# Mutating an antibody Fv against a Z-binding domain

The target is the Z-binding domain of rat double-stranded RNA-specific adenosine deaminase.

Target sequence: LSISQNPEQKVLNRLEELGEGKATTAYALARELRTPKKDINRILYSLERKGKLHRGVGKPPLWSLVP

Starting Fv, numbered sequentially along each chain: VH: EVQLVESGGGLVQPGGSLRLSCAASGFTFSNYEMNWVRQAPGKGLEWVGEILNKARSYTTHYAESVKGRFTISRDDSKNSLYLQMNSLKTEDTAVYYCARELLKIDGVYPDPEGGGPWGQGTTVTVSS VL: DIVMTQTPLSLSVTPGQPASISCKSSQSLDSGPDPVELNWVLQKPGQSPQRLIYEVSNRVSGVPDRFSGSGSGTDFTLKISRVEAEDVGVYYCMQNDPQITFGQGTKLEIK

In silico complex, binder last:
């Protein structure tokens, strides 16, 4: 994974690598990307606001790419 | 019953190699990421590294103190976790434990039993 | 890496008296809306470590209710309301976000 200055793209790339229709948690992404959940969540909610991600119901939510 | 049993420890000279094994039973091993943790004599606990599951490409991460020298692997068909230790140093002397994560990699609900057992540990002594 | 600092490092308690152990992290462990990955682990003499508390305040099944955890941000506490002889051992705080790090441990002894 790139450690570029585009952290939103890193998260999107990882979700794309998981495959369409797959969902994951901030917990799993934090571990995979070695990034604290706080920062992962900031990115996930930003991407949701941009229409890029779907946030599932639940606590914590499952995140997936918008088809 | 969830069980983890470590083996493969022993006495080795500096610069040598050793392979540890951890046999898992009583849970669906392939659903969980696994960790190695060590404890030097008279010291506290130190994280060594982790390995994720197949869905996450068996991605590994390591503590800086062991990166480049240790390799974690797993064989889901044998319910087994491994630690290959190369270029051993005296500061690697410790009891090594394997431990399961509290949650399944894709789960949200912690195991009520607290992630289950740590193994009993296996002792590695690096000495001339 | 996040550094976890425990105080005190050693504690000697008369049976029936309370005990309190502090754990401070070098960075906030806040995780947004998600549960905070702060745990307490006990290693009894001659035994492997066992988790007592997960996600700051949740007791593992079978852990007596005299154990309680609390805290937020950088400051976390484990309390034992009435120490018993079986509580002896070394207590570690452990955070797991994004990777496991341990405090240095607090040895609890009976006076």
């Amino acid at each position: 994974l790139s450690i570029s200055q585009n952290p939103e793209q890193k998260v999107l790339n990882r979700l794309e690598e998981l495959g369409e229709g797959k969902a994951t948690t901030a917990y799993a992404l934090a571990r995979e990307l070695r990034t604290p959940k706080k920062d992962i969540n900031r990115i996930l909610y930003s991407l949701e606001r941009k229409g890029k991600l779907h946030r599932g119901v639940g606590k914590p939510p499952l995140w997936s790419l918008v088809p | 019953e969830v069980q983890l049993v470590e083996s493969g420890g022993g006495l080795v000279q500096p610069g040598g190699s050793l392979r540890l094994s951890c046999a898992a039973s009583g849970f669906t091993f392939s659903n969980y990421e696994m960790n190695w943790v060590r404890q030097a004599p008279g010291k506290g606990l130190e994280w060594v590294g982790e390995i994720l599951n197949k869905a996450r490409s068996y991605t590994t991460h390591y503590a800086e103190s062991v990166k480049g020298r240790f390799t974690i692997s797993r064989d889901d068909s044998k319910n087994s976790l491994y630690l290959q230790m190369n270029s051993l140093k005296t500061e690697d002397t410790a009891v090594y434990y394997c431990a399961r994560e509290l949650l399944k990699i894709d789960g949200v609900y912690p195991d009520p039993e607290g992630g289950g057992p740590w193994g009993q540990g296996t002792t590695v002594t690096v000495s001339s | 890496d996040i550094v976890m600092t425990q105080t005190p490092l050693s504690l000697s308690v008369t049976p029936g008296q309370p005990a309190s152990i502090s754990c401070k992290s070098s960075q906030s462990l806040d995780s947004g809306p998600d549960p905070v990955e702060l745990n307490w682990v006990l290693q009894k003499p001659g035994q492997s470590p066992q988790r007592l508390i997960y996600e700051v305040s949740n007791r593992v099944s079978g852990v007596p209710d005299r154990f309680s955890g609390s805290g937020s941000g950088t400051d976390f506490t484990l309390k034992i309301s009435r120490v018993e002889a079986e509580d002896v051992g070394v207590y570690y705080c452990m955070q797991n976000d994004p990777q496991i790090t341990f405090g240095q441990g607090t040895k609890l002894e009976i006076k």

All structures here are predicted, and the effect of each mutation is inferred from the modelled interface rather than measured.

## CDR-L1 and the target's N41

Problem: What happens when heavy-chain N31->D, A55->G and D106->G are combined with light-chain P33->D?

Solution: Predicted affinity falls, and the starting Fv remains the working design. Light-chain P33 rests against the target's N41 and Y45, whereas D33 holds only a hydrogen bond to Y45. Heavy-chain G55 gains a backbone hydrogen bond to the target's R14, while D31 and G106 make no lasting contact. Trading the proline's nonpolar ring for a charge may be costly, but the four mutations cannot be separated.

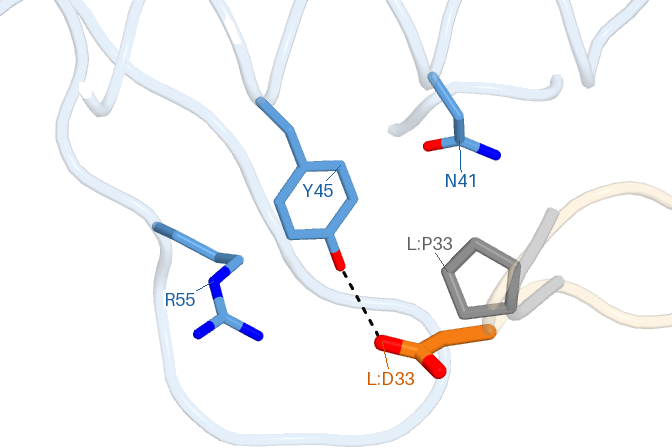
Light-chain P33->D, with the old side chain in gray, the new one in orange and the target's N41, Y45 and R55 in blue. Throughout, dashed lines are the polar contacts of just the one model drawn; the description keeps to bonds found in a majority of the models.

Problem: How does a mutant with heavy-chain E33->Y, L103->D and D106->N plus light-chain D34->L fare?

Solution: Predicted affinity is about the same, so none is kept. Heavy-chain Y33 still lies against the target's R31 but cannot form the glutamate's salt bridge, and heavy-chain D103 loses the leucine's contact with the target's Y27. Light-chain L34 stays against the target's K37 and N41, without the aspartate's hydrogen bond to N41. Gains and losses may cancel.

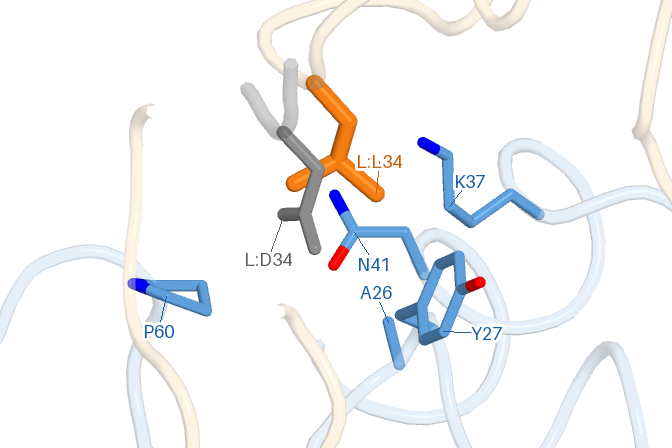
Light-chain D34->L with the target's Y27, K37 and N41.

## CDR-L3 and the target from R31 to K37

Problem: What does light-chain P98->S do on its own?

Solution: Predicted affinity falls sharply, and the mutation is dropped. P98 sits against the target loop formed by R34, T35 and P36. With serine, the Fv cannot be placed reliably, so there are no new contacts to interpret. In this sequence background, the rigid proline may help hold CDR-L3 in shape.

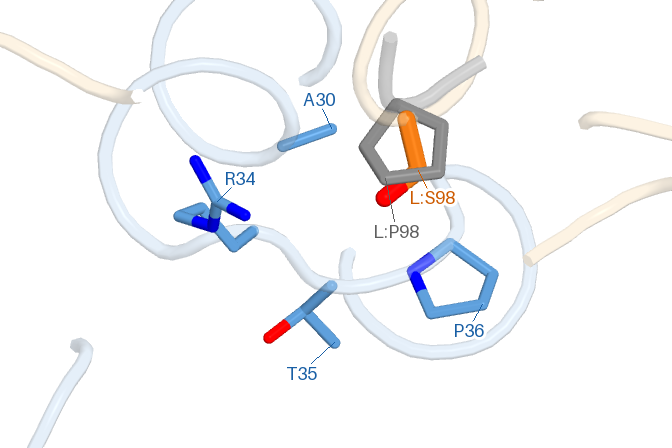
Light-chain P98->S with the target's R34, T35 and P36.

Problem: What follows from heavy-chain E33->Q, L52->W and R56->Q together with light-chain D97->E?

Solution: The set is computed to be unfavorable and is not kept. The Fv docks differently, losing the salt bridges from heavy-chain E33 and R56 to the target's R31 and E32. Heavy-chain Q33 and Q56 instead hydrogen bond to the target backbone at K59 and V57, and W52 meets the target's P60 and L62. Light-chain E97 touches the target's Y27 and K37 without the aspartate's hydrogen bond. With the whole pose changed, no single mutation can be blamed.

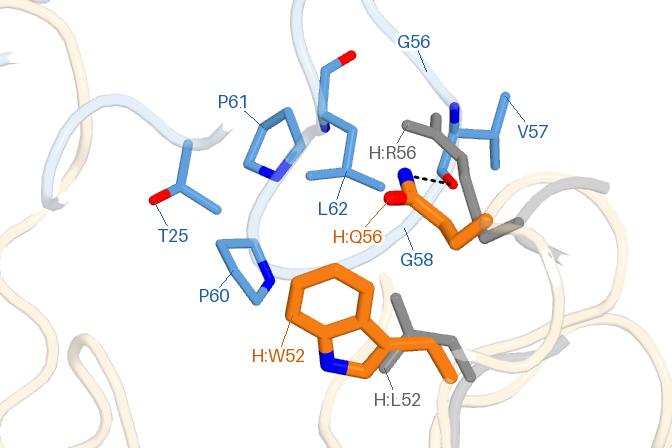
Heavy-chain R56->Q and L52->W, with the old binder laid onto the new pose beside the target's V57, P60 and L62.

Problem: What is the effect of light-chain P98->T?

Solution: It is computed to be strongly unfavorable, and proline stays. As with serine, no dependable model of the complex emerges. Two small hydroxyl side chains behave alike, which suggests that the starting Fv relies on the proline's shape or its fit against the target's R34 to P36.

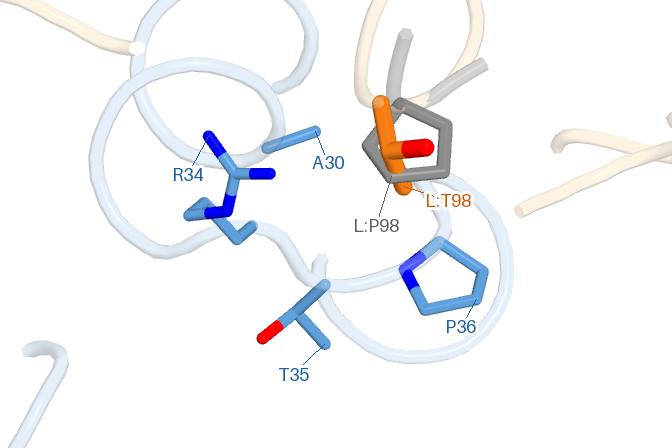
Light-chain P98->T with the target's R34, T35 and P36.

Problem: How do heavy-chain E113->Q and light-chain D30->S, N58->K and N96->Q act together?

Solution: They lower predicted affinity, leaving the working design unchanged. Of the four original residues, only light-chain N96 has a firm contact, hydrogen bonding to the target's R31. The longer Q96 merely leans on R31, and heavy-chain E33 loses its salt bridge to the same arginine. Poorer polar pairing around R31 is a plausible cause, though this mutant does not isolate it.

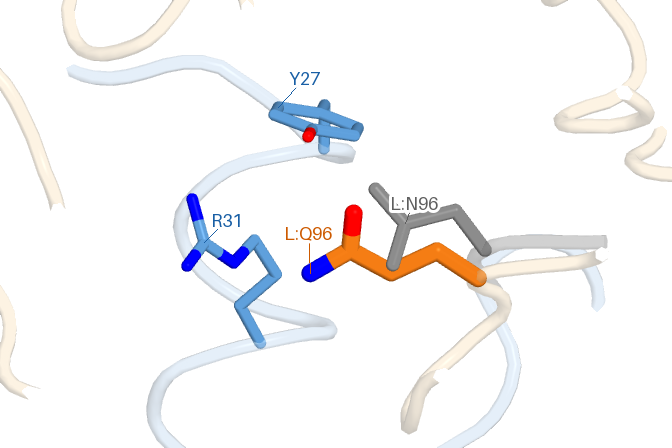
Light-chain N96->Q with the target's Y27 and R31.

## CDR-H2 and the target's R14 and E32

Problem: What does heavy-chain R56->K change?

Solution: Predicted affinity holds roughly level, and the mutation is not adopted. R56 forms a salt bridge with the target's E32, hydrogen bonds to T24 and touches L18, but its positive charge lies near that of the target's R14. K56 simply rests against the target's A28 and E32. Shedding both attraction and repulsion may leave little net effect.

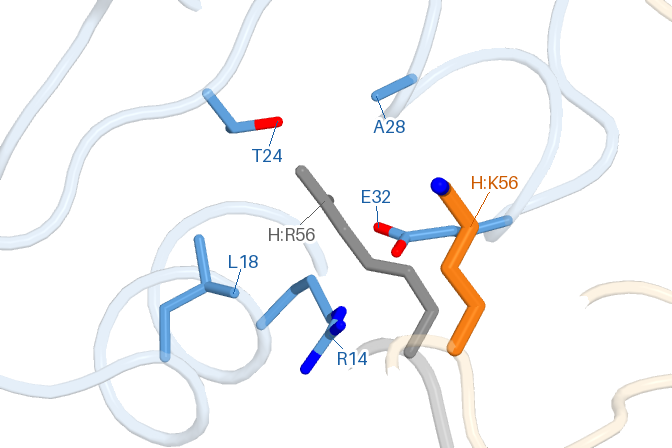
Heavy-chain R56->K with the target's R14, A28 and E32.

Problem: And what about heavy-chain R56->S?

Solution: Predicted affinity rises, and S56 enters the working design. The short, neutral serine hydrogen bonds to the target's E32 without bringing a charge near R14. Nearby, heavy-chain L52 gains contact with the target's R31, although heavy-chain E101 loses its salt bridge there. Since lysine also avoids R14 without a gain, the benefit may come from bonding to E32 with a compact side chain.

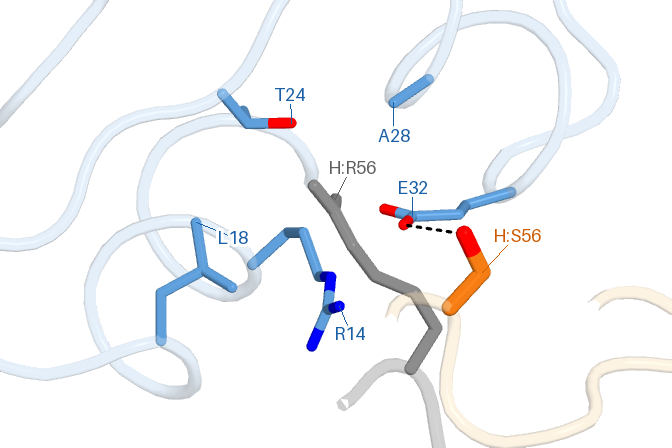
Heavy-chain R56->S with the target's R14, T24 and E32.

Problem: With S56 in place, what comes of heavy-chain A55->G and P112->N plus light-chain P33->D and V36->I?

Solution: The combination is computed to be about neutral and is set aside. Heavy-chain position 55 hydrogen bonds to the target's R14 through its backbone, which either residue can supply. Light-chain D33 loses the proline's contact with the target's N41, while light-chain S28 gains a backbone hydrogen bond to the target's K38. The other two mutated positions make no lasting contact before or after.

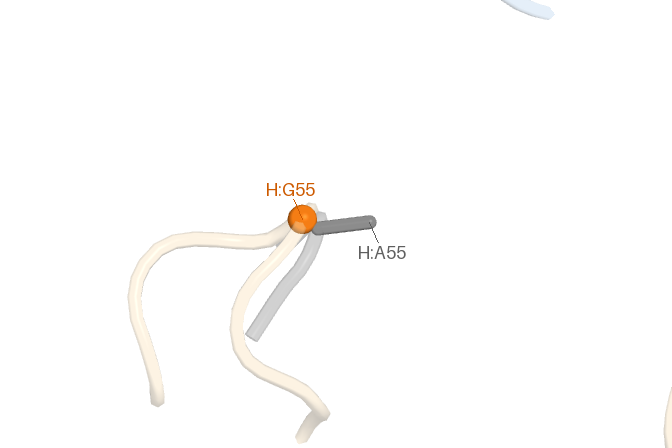
Heavy-chain A55->G, with no target residue close enough to be drawn.

## Heavy-chain positions 33 and 56

Problem: What does heavy-chain E33->Y do by itself?

Solution: It is computed to be favorable, so the working design now carries Y33 and S56. The glutamate's salt bridge to the target's R31 gives way to an aromatic side chain lying against both Y27 and R31. Meanwhile, heavy-chain E101 regains its salt bridge to R31. The arginine thus keeps an acidic partner and gains a flat surface to rest on, which probably explains the gain.

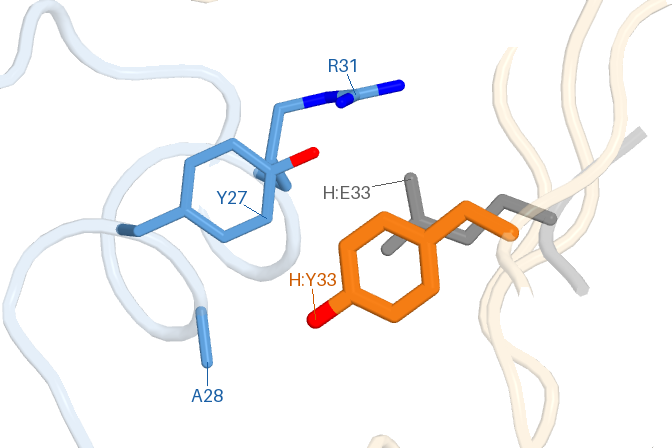
Heavy-chain E33->Y with the target's Y27, A28 and R31.

Problem: How does heavy-chain S56->K fare alongside Y33?

Solution: Predicted affinity falls, and serine is retained. In place of the serine's hydrogen bond, K56 forms a salt bridge with the target's E32 and a hydrogen bond to T24. However, heavy-chain Y33, L52 and A55 lose their respective contacts with the target's Y27, R31 and R14. The longer side chain seems to cost its neighbors more than it contributes.

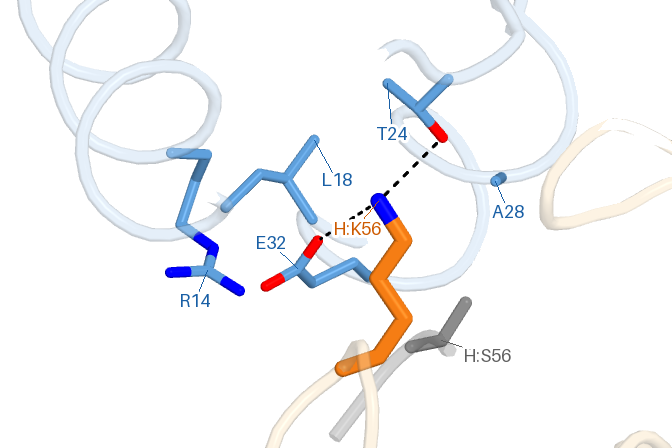
Heavy-chain S56->K with the target's R14, T24 and E32.

Problem: What happens with heavy-chain Y33->W?

Solution: Predicted affinity is essentially unchanged, so tyrosine stays. W33 covers the target's Y27 and R31 as Y33 does and also reaches A28. Either aromatic side chain appears to suit this helix surface.

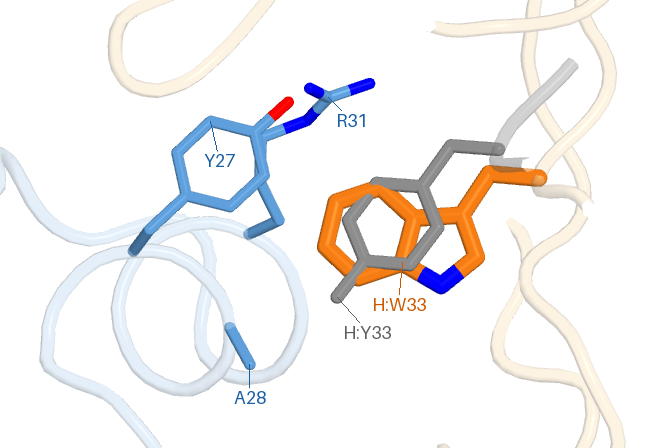
Heavy-chain Y33->W with the target's Y27, A28 and R31.

Problem: What does restoring arginine, heavy-chain S56->R, do?

Solution: The reversal is computed to be unfavorable, and S56 remains. Arginine recovers its salt bridge to the target's E32 and its hydrogen bond to T24, but again approaches the positive R14. Heavy-chain E101 also loses its salt bridge to the target's R31. As with lysine, extra bonds from a long basic side chain apparently fail to repay the disturbance around it.

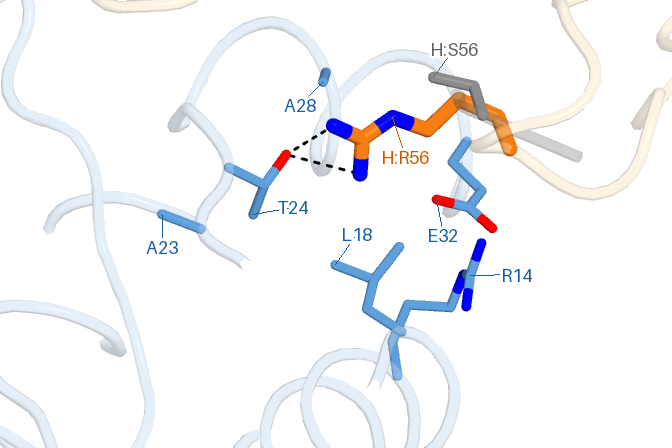
Heavy-chain S56->R with the target's R14, T24, A28 and E32.

## CDR-H1, CDR-H3 and CDR-L3

Problem: What results from heavy-chain Y33->W, D106->N and P110->Q with light-chain P98->S?

Solution: Predicted affinity rises, and all four join the working design. Heavy-chain W33 adds the target's A28 to the tyrosine's contacts. Heavy-chain N106 settles against the target's L62, where D106 only grazes G58 and K59, and position 110 makes no lasting contact either way. Light-chain S98 stays against the target's R34 to P36, though the backbone hydrogen bond to R31 is lost. Elsewhere, light-chain D1 gains a salt bridge to the target's R34, and light-chain Q27 a hydrogen bond to the target's K38.

W33 alone is about neutral and S98 alone is strongly unfavorable in the starting Fv, so the computed gain can only be assigned to the set. The contacts do not explain why serine is now tolerated.

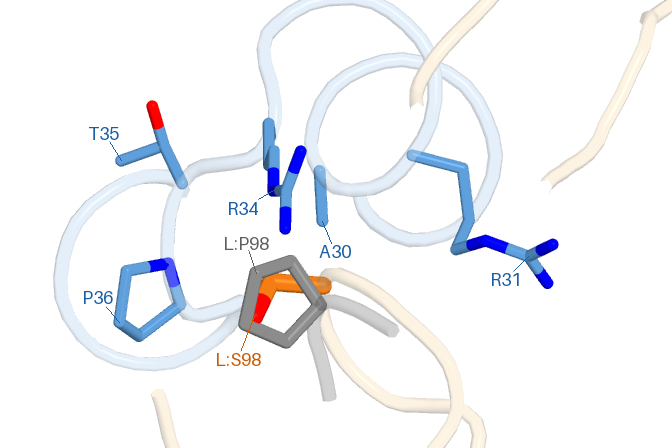
Light-chain P98->S with the target's R31, R34, T35 and P36.

## The whole interface

This last mutant is the best design overall, with a confidently modelled interface and predicted affinity far above that of the starting Fv. It carries heavy-chain E33->W, R56->S, D106->N and P110->Q, and light-chain P98->S.

Final Fv: VH: EVQLVESGGGLVQPGGSLRLSCAASGFTFSNYWMNWVRQAPGKGLEWVGEILNKASSYTTHYAESVKGRFTISRDDSKNSLYLQMNSLKTEDTAVYYCARELLKINGVYQDPEGGGPWGQGTTVTVSS VL: DIVMTQTPLSLSVTPGQPASISCKSSQSLDSGPDPVELNWVLQKPGQSPQRLIYEVSNRVSGVPDRFSGSGSGTDFTLKISRVEAEDVGVYYCMQNDSQITFGQGTKLEIK

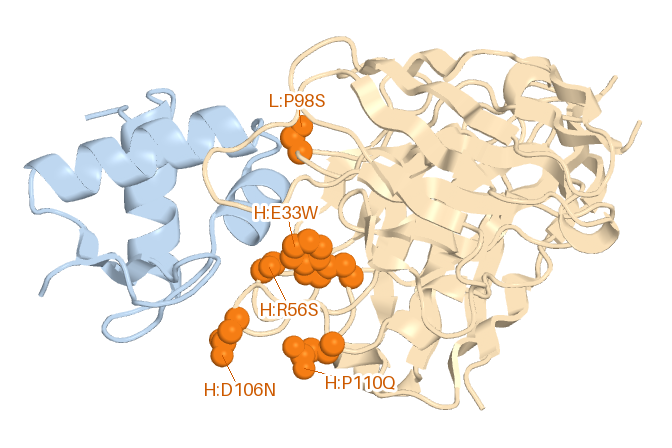
The final complex, with the target in pale blue, the binder in pale orange and the side chains that differ from the start as orange spheres.

The predictions favor an aromatic side chain at heavy-chain 33, lying over the target's Y27 and R31, with heavy-chain E50 and E101 supplying acidic partners for R31. At heavy-chain 56 they favor a small, neutral hydrogen bond donor, serine, facing the target's E32. The modelled light chain holds the target's K37 through E37 and D97, and the target's N41 through S31 and D34. Light-chain position 98 needs to fit the target's R34 to P36 loop, where proline serves and serine is tolerated only in the final combination.

The predictions argue against long basic residues at heavy-chain 56 and against replacing light-chain P98 alone in the starting Fv. More tentatively, because the evidence comes from combined mutations, they also argue against stripping the target's R31 of its polar partners.